Minibinder design against an L-xylulose reductase-like protein

The target is an L-xylulose reductase-like protein from Bilateria, possibly a single domain of it: MADYDRTMDVNVRSVVRLTQLCVPHLSMTKGAVVNVSSLAGIRAFSDHLANCMSKAALDQFTRCVALELAPKQVRDNSVNPGLIQKEMLRRFGLNKEEYAKMIQGRVGEVSEVAKTIAFLASPDASFITGALVPLDGGRHLMCPR

The starting binder has 63 residues: SSSEIKLEEYYIDENGVYVFEFVVPFSEDDDSRLVIVFPPPEVSLEENLEFLKEALEELKNYN

Structure prediction before any mutation:
């Protein structure tokens, strides 16, 4: 219970409170929000109950804000990264079975996530709101085996 | 011990849009991010920064 409560406070409550505080300013400027969620919001993973629930809640919060703020021309979207190459992963790597879980056969790069965030935040995405964009090399499409 | 969401970085992108990136600490190994954009010319960068500082202080008082 304590782990669940902390996870919801950090992943969900803090984001919701900050977003709510920003609504007047977002509305005035016709701004945009991009939430960095996770594949865990789309697919369930064993032993990750609190994380999966929190990211699913964040994904639905994205949709709720997009719906409520669309009349004010404020956009709210999410990216849902899968496994992304980070410093720790570079030092230890992955085995072939882990790479095979991604249809593209590789982990994502930090720059690939950054470019998608920048696109969704930019005027080039002016007609995109309420979207949950997987960045997982197609992993969310795989049937568990 | 609880962690706080904080403003990590801000910049003006190549399209002249003000971009504000927040770090949402989830765990030691899995930080989430929140990106908020306030396009010009409605509000200056300085006004945006002042507003965000006040919002972050209010958020800290709720933690």
């Amino acid at each position: 219970m304590a782990d669940y409560d902390r996870t919801m406070d950090v992943n969900v409550r803090s984001v919701v409170r900050l977003t709510q505080l920003c609504v007047p300013h977002l509305s005035m400027t016709k701004g945009a929000v991009v939430n960095v969620s996770s594949l865990a919001g789309i697919r369930a993973f064993s032993d990750h109950l609190a994380n999966c629930m929190s990211k699913a809640a964040l994904d639905q919060f994205t949709r709720c804000v997009a719906l409520e703020l669309a009349p004010k021309q404020v956009r709210d979207n999410s990216v849902n990264p899968g496994l992304i190459q980070k410093e720790m992963l570079r030092r230890f790597g992955l085995n072939k079975e882990e790479y095979a879980k991604m249809i593209q056969g590789r982990v994502g790069e930090v720059s690939e996530v950054a470019k998608t965030i920048a696109f969704l935040a930019s005027p080039d995405a002016s007609f995109i709101t309420g979207a949950l964009v997987p960045l997982d090399g197609g992993r969310h499409l795989m049937c568990p085996r | 011990s609880s962690s706080e969401i904080k403003l990590e970085e801000y910049y003006i992108d190549e399209n002249g849009v003000y971009v504000f990136e927040f770090v949402v600490p989830f765990s030691e190994d899995d930080d989430s991010r929140l990106v908020i954009v306030f396009p010009p010319p409605e509000v200056s960068l300085e006004e945006n920064l002042e507003f965000l500082k006040e919002a972050l202080e209010e958020l800290k008082n709720y933690n």

The site combines a target helix, running roughly from Arg6 to Thr29, with the edge of a strand from Ala32 to Val36. The binder's third strand pairs with that edge, while its second strand and helix lie against the target helix. All structures and binding outcomes here are model predictions, not assay measurements. Each trial mutates the best design so far and is compared with it; mutations are dropped unless stated otherwise.

Trial 1. In p.Asp30Glu/p.Ile36Val/p.Glu47Ser, only binder Ile36 has a steady contact to begin with, against target Cys22. Predicted binding is weaker, and the model cannot place the variant reliably. The shorter valine may leave a gap beside the cysteine.

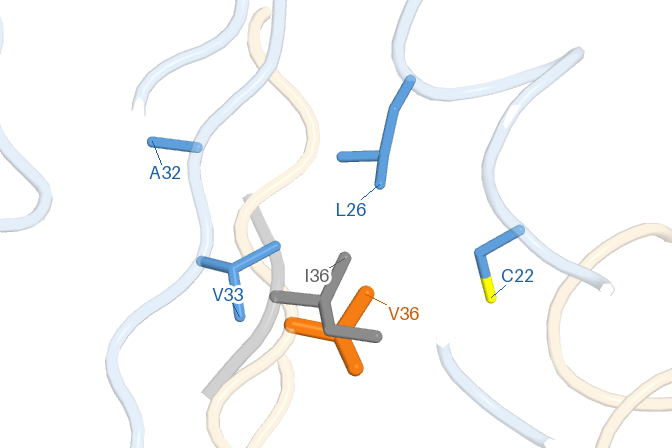
p.Ile36Val laid onto the earlier pose near target Cys22 and Leu26, with the old side chain gray, the new one orange and target residues blue. Throughout, dashed lines are the polar contacts of just the one model drawn; only those that persist from model to model count as bonds in the text.

Trial 2. p.Val35Ile/p.Phe38Ile alters the pairing strand. Binder Val35 shares backbone hydrogen bonds with target Val34 and touches Ile117, while binder Phe38 rests on target Cys22, His25, Leu26 and Thr29. The result is weaker predicted binding, with no dependable pose. Isoleucine probably cannot cover as broad a patch as the ring.

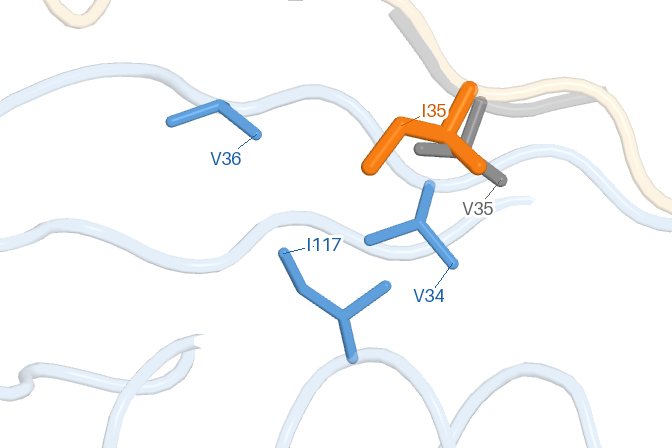
p.Val35Ile with target Val34, Val36 and Ile117.

Trial 3. p.Glu58Leu/p.Asn63Leu replaces a glutamate lying against target Leu21 and a terminal asparagine that grazes target Ser14. Predicted binding weakens and the placement becomes uncertain. Leucine might seem a natural partner for Leu21, and the contacts offer no explanation.

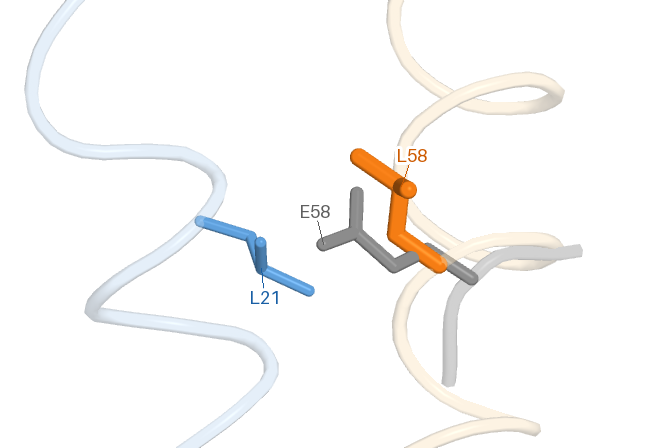
p.Glu58Leu beside target Leu21.

Trial 4. p.Asn48Ser/p.Tyr62Glu changes the binder helix, where Asn48 hydrogen-bonds to target His25 and Tyr62 leans on target Arg17. Predicted binding is much stronger. Binder Glu62 forms salt bridges with target Arg13 and Arg17, while binder Ser48 only brushes the histidine. Charge pairing is the likely gain, though neither mutation is tested alone. Both carry forward.

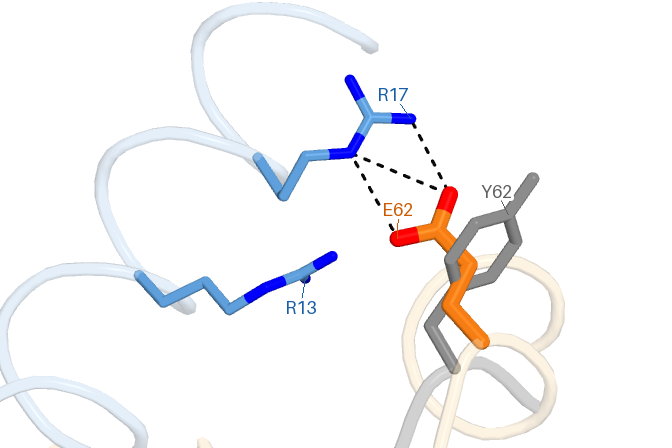
p.Tyr62Glu with target Arg13 and Arg17.

Trial 5. Before p.Glu42Phe/p.Phe51Ile, binder Glu42 touches target Met28, and binder Phe51 covers target Cys22 and His25. The pair makes predicted binding much weaker. The new Phe42 sits on target Thr29 instead, and the new Ile51 reaches only His25 of the target, suggesting that a ring fills this spot better.

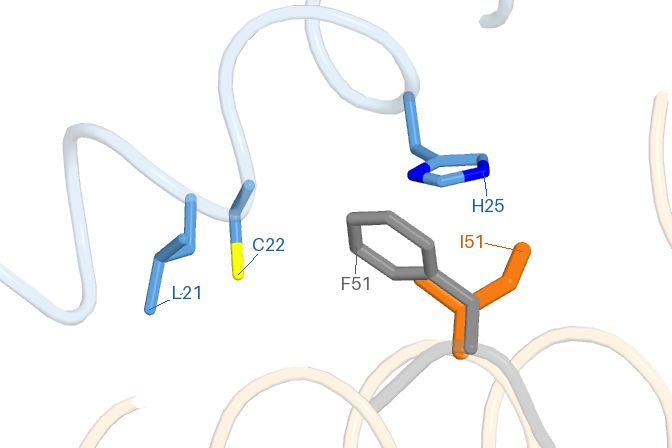
p.Phe51Ile with target Leu21, Cys22 and His25.

Trial 6. p.Phe26Leu/p.Phe51Glu/p.Leu59Arg removes binder Phe26, now just grazing target Asn11, the ring on target Cys22 and His25, and a leucine against target Arg17. Predicted binding is far weaker, and no reliable complex emerges. Burying a carboxylate at 51 could be costly, as could placing an arginine beside the target's own.

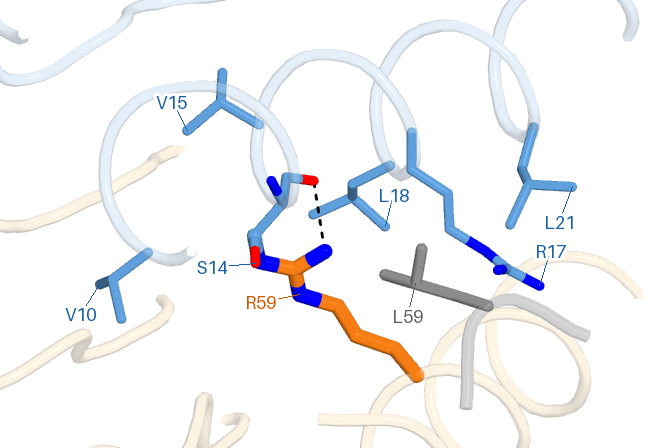
p.Leu59Arg among target Ser14, Arg17, Leu18 and Leu21.

Trial 7. p.Val37Leu/p.Val43Tyr enlarges two binder valines. The first pairs its backbone with target Ala32 and nestles against Ala32 and Ala121; the second touches target His25. Predicted binding weakens sharply, leaving the pose in doubt. Either larger side chain may crowd a close fit.

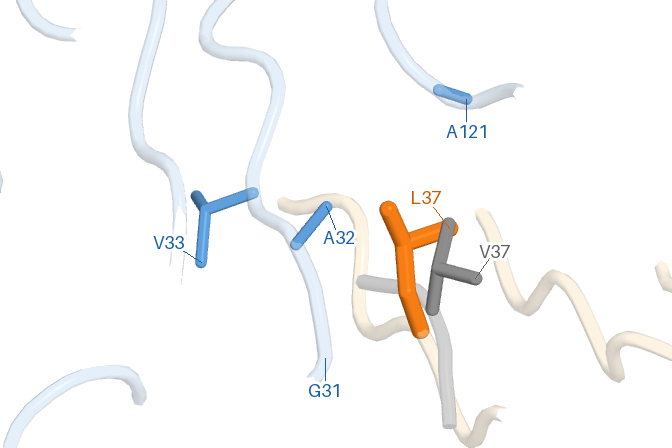
p.Val37Leu laid onto the earlier pose near target Ala32 and Ala121.

Trial 8. p.Val35Tyr/p.Ala55Tyr replaces the strand valine on target Ile117 and a helix alanine on target Leu21. Much weaker predicted binding follows. Binder Tyr35 keeps the strand pairing and adds target Val36, while binder Tyr55 hydrogen-bonds to the target Leu21 backbone and touches Cys22. However, binder Phe51 loses that cysteine, and binder Ser32 loses its hydrogen bond to target Lys55. The added bulk may disturb neighboring contacts.

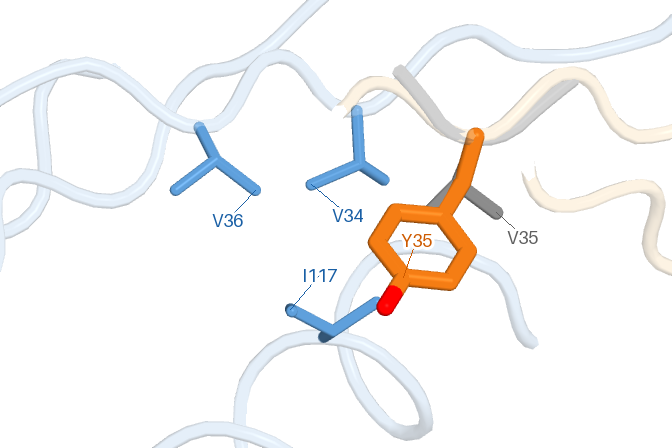
p.Val35Tyr with target Val34, Val36 and Ile117.

Trial 9. p.Ser32Trp/p.Leu59Ile exchanges the serine bonded to target Lys55 and the leucine on target Arg17. The variant's predicted binding is weaker. Binder Trp32 meets target Val15, binder Ile59 spreads over target Arg17, Leu18 and Leu21, and binder Glu58 gains a salt bridge to that arginine. These gains apparently do not offset the lost hydrogen bond or the cost of fitting a tryptophan.

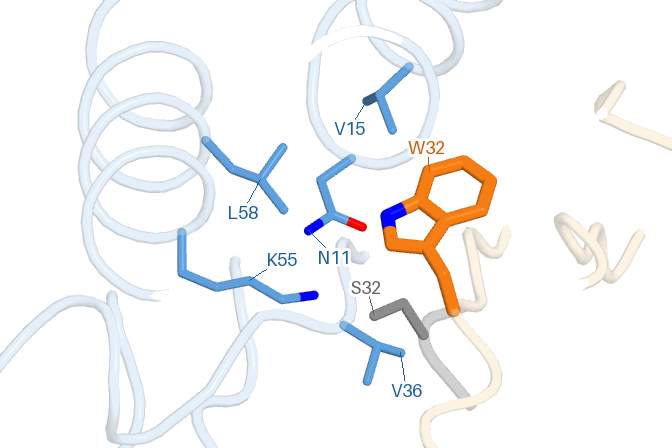
p.Ser32Trp with target Asn11, Val15 and Lys55.

Trial 10. In p.Asn15Arg/p.Phe26Met/p.Arg33Gln, binder Asn15 starts on target Pro123, binder Phe26 skims target Asn11, and binder Arg33 pairs with and rests on target Val36. Predicted binding becomes far weaker. Yet the new arginine forms a salt bridge with target Asp124, the methionine contacts target Val10 and Asn11, and the glutamine preserves the pairing. The contacts do not account for the loss.

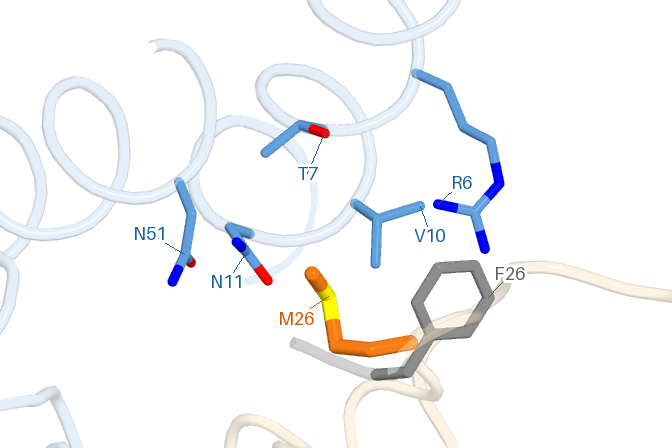
p.Phe26Met with target Arg6, Val10 and Asn11.

Trial 11. p.Ser3Tyr/p.Asp13Asn/p.Phe51Tyr changes a serine that grazes target Val10, an aspartate without steady contacts, and the ring on target Cys22 and His25. Predicted binding is stronger. Binder Tyr3 lies across target Asp9, Val10, Arg13 and Ser14. Binder Tyr51 stays on target His25 and hydrogen-bonds to the Leu21 backbone, while binder Asn13 remains clear of the target. The tyrosines plausibly outweigh the loss of the bonds to target Lys55 and Arg13. All three mutations carry forward.

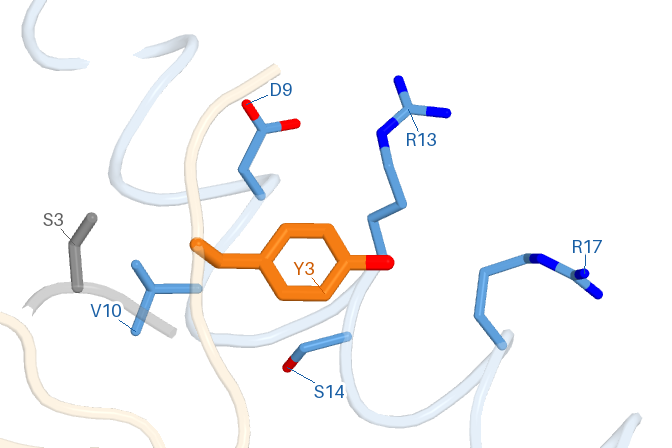
p.Ser3Tyr near target Asp9, Val10, Arg13 and Ser14, with the old binder laid onto the new pose.

Trial 12. p.Arg33Leu/p.Val35Ile/p.Glu42Tyr replaces the strand residues resting on target Val36 and Ile117, plus the glutamate on target Met28. This gives far weaker predicted binding. The strand contacts persist, while binder Tyr42 moves to target Thr29 and Lys30. That shift might matter, but the cause is unclear.

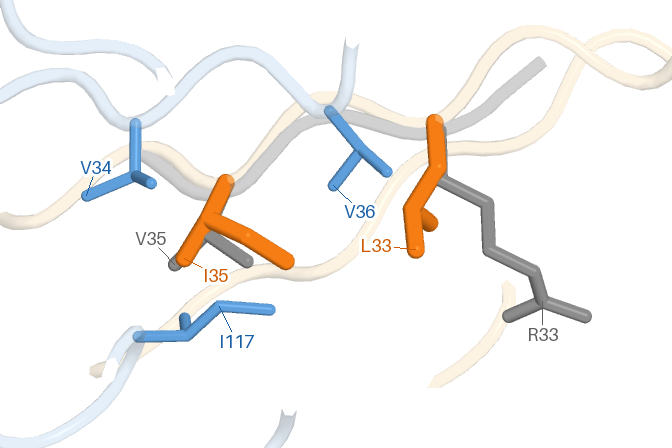
p.Val35Ile and p.Arg33Leu with target Val34, Val36 and Ile117.

Trial 13. Ahead of p.Val24Leu/p.Glu42Leu/p.Val43Ala, binder Val24 touches target Val10 and Ser14, binder Glu42 touches target Met28, and binder Val43 touches target His25 and Met28. Predicted binding is considerably weaker. The new Leu24 shifts to target Val15, and both mutated loop residues barely reach the target. Binder Tyr3 also leaves target Asp9, Arg13 and Ser14 for Arg6. Looser packing at both ends of the target helix is a likely cause.

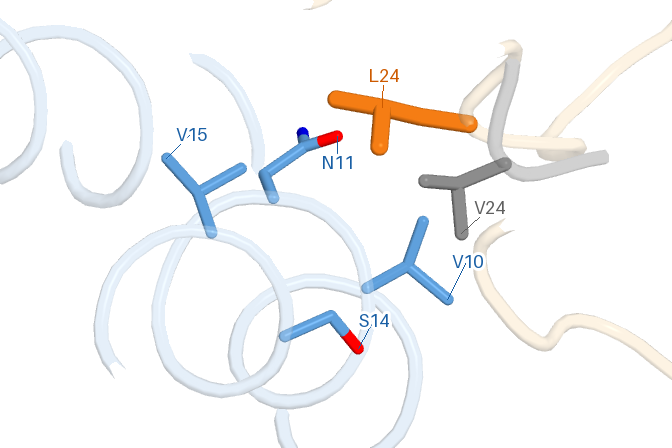
p.Val24Leu with target Val10, Ser14 and Val15.

Trial 14. p.Glu42Leu/p.Tyr51Glu/p.Glu58Met replaces the glutamates on target Met28 and Leu21, and the tyrosine that bonds to the target Leu21 backbone and covers His25. The model predicts much weaker binding and settles on no trustworthy pose. As in trial 6, a charge replacing the ring at 51 may be responsible.

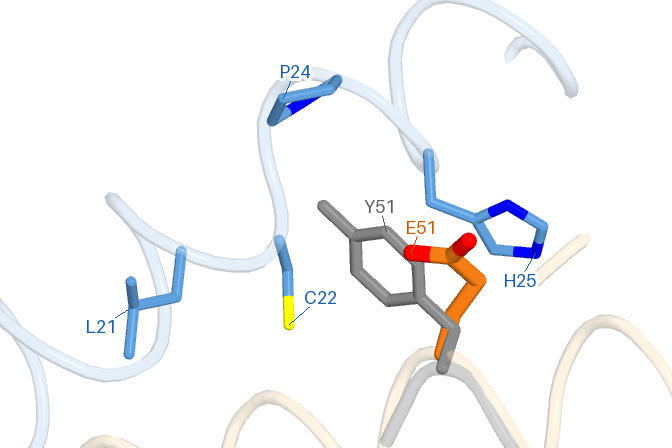
p.Tyr51Glu with target Leu21, Cys22 and His25.

Trial 15. p.Arg33Leu/p.Val35Ile revisits the binder residues on target Val36 and Ile117, leaving binder Glu42 intact. Predicted binding is far weaker, so the loss in trial 12 does not require p.Glu42Tyr. The backbone pairing holds and binder Ile35 adds packing on target Val34, though the glutamate slips off target Met28. These small shifts hardly explain so large a drop.

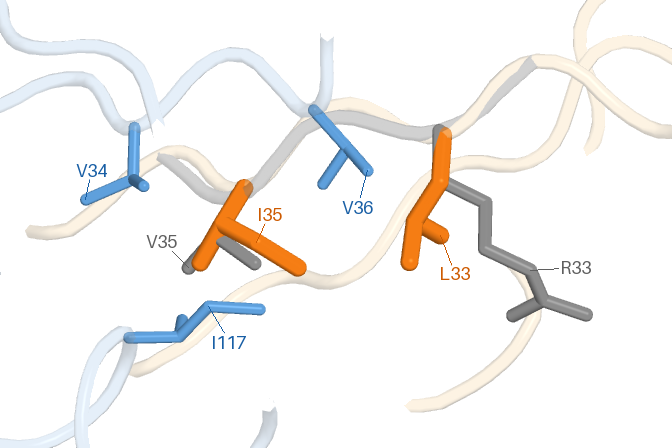
p.Val35Ile and p.Arg33Leu beside target Val34, Val36 and Ile117.

Trial 16. p.Val37Ala/p.Phe38Gln/p.Leu52Ala replaces the valine on target Ala32 and Ala121, the ring spanning target Cys22 to Thr29, and a leucine grazing target Cys22. Predicted binding is very much weaker, with no secure placement. Smaller or more polar side chains probably strip away hydrophobic packing between the target's helix and strand.

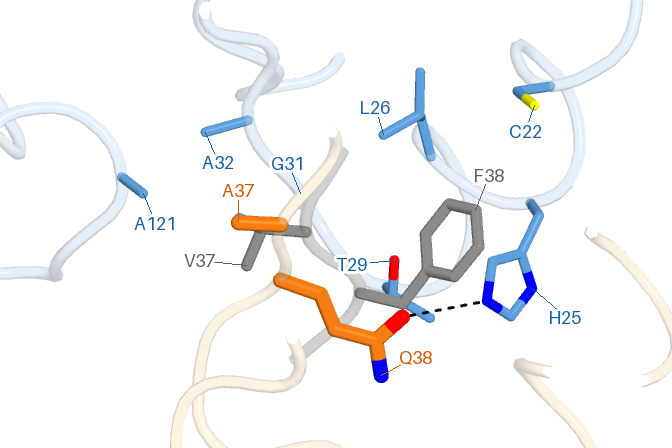
p.Phe38Gln and p.Val37Ala with target Cys22, His25, Leu26, Thr29, Ala32 and Ala121.

Trial 17. p.Arg33Leu/p.Leu45Met changes the arginine paired with target Val36 and a leucine with no steady target contact. The outcome is much weaker predicted binding. Binder Leu33 keeps the pairing and binder Met45 stays off the target, but binder Tyr3 loses target Asp9, Val10 and Ser14. Every variant lacking binder Arg33 fares poorly, which suggests a role that its contacts do not reveal, although it is never mutated alone.

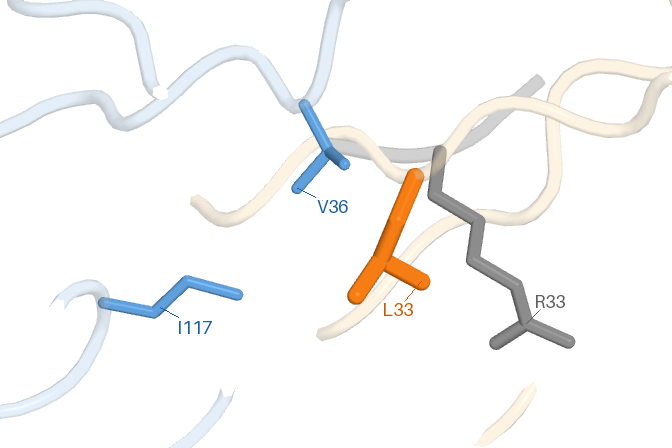
p.Arg33Leu with target Val36 and Ile117.

The best design overall comes from trial 11 and carries p.Ser3Tyr/p.Asp13Asn/p.Asn48Ser/p.Phe51Tyr/p.Tyr62Glu. Its interface is modelled with confidence, and its predicted binding is much stronger than that of the start. Its sequence is: SSYEIKLEEYYINENGVYVFEFVVPFSEDDDSRLVIVFPPPEVSLEESLEYLKEALEELKNEN

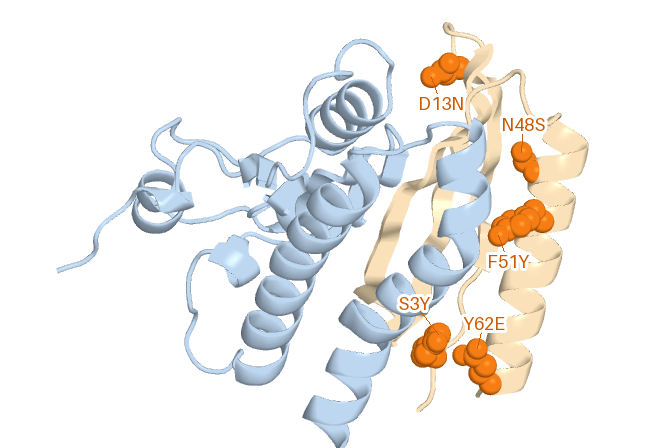
The whole final complex, with the target pale blue, the binder pale orange and side chains that differ from the start as orange spheres.

The predictions favor a binder strand whose residues 33, 35 and 37 pair with target Val36, Val34 and Ala32, keeping arginine at 33 and compact valines at 35 and 37. Beside it, binder Leu34, Ile36 and Phe38 supply hydrophobic cover for the target helix from Val15 to Thr29. Along that helix, the favored binder residues are tyrosine at 3 over target Asp9 to Ser14, tyrosine at 51 against target His25 and the Leu21 backbone, and glutamate at 62 facing target Arg17. In the final model, binder Ser48 also hydrogen-bonds to target His25.

The predictions disfavor losing the rings at binder positions 38 and 51, adding bulk at 32, 35, 37 or 55, and replacing Arg33 or Glu42. Extra contacts alone do not ensure stronger predicted binding. Because every trial combines mutations, these preferences for single positions remain inferences.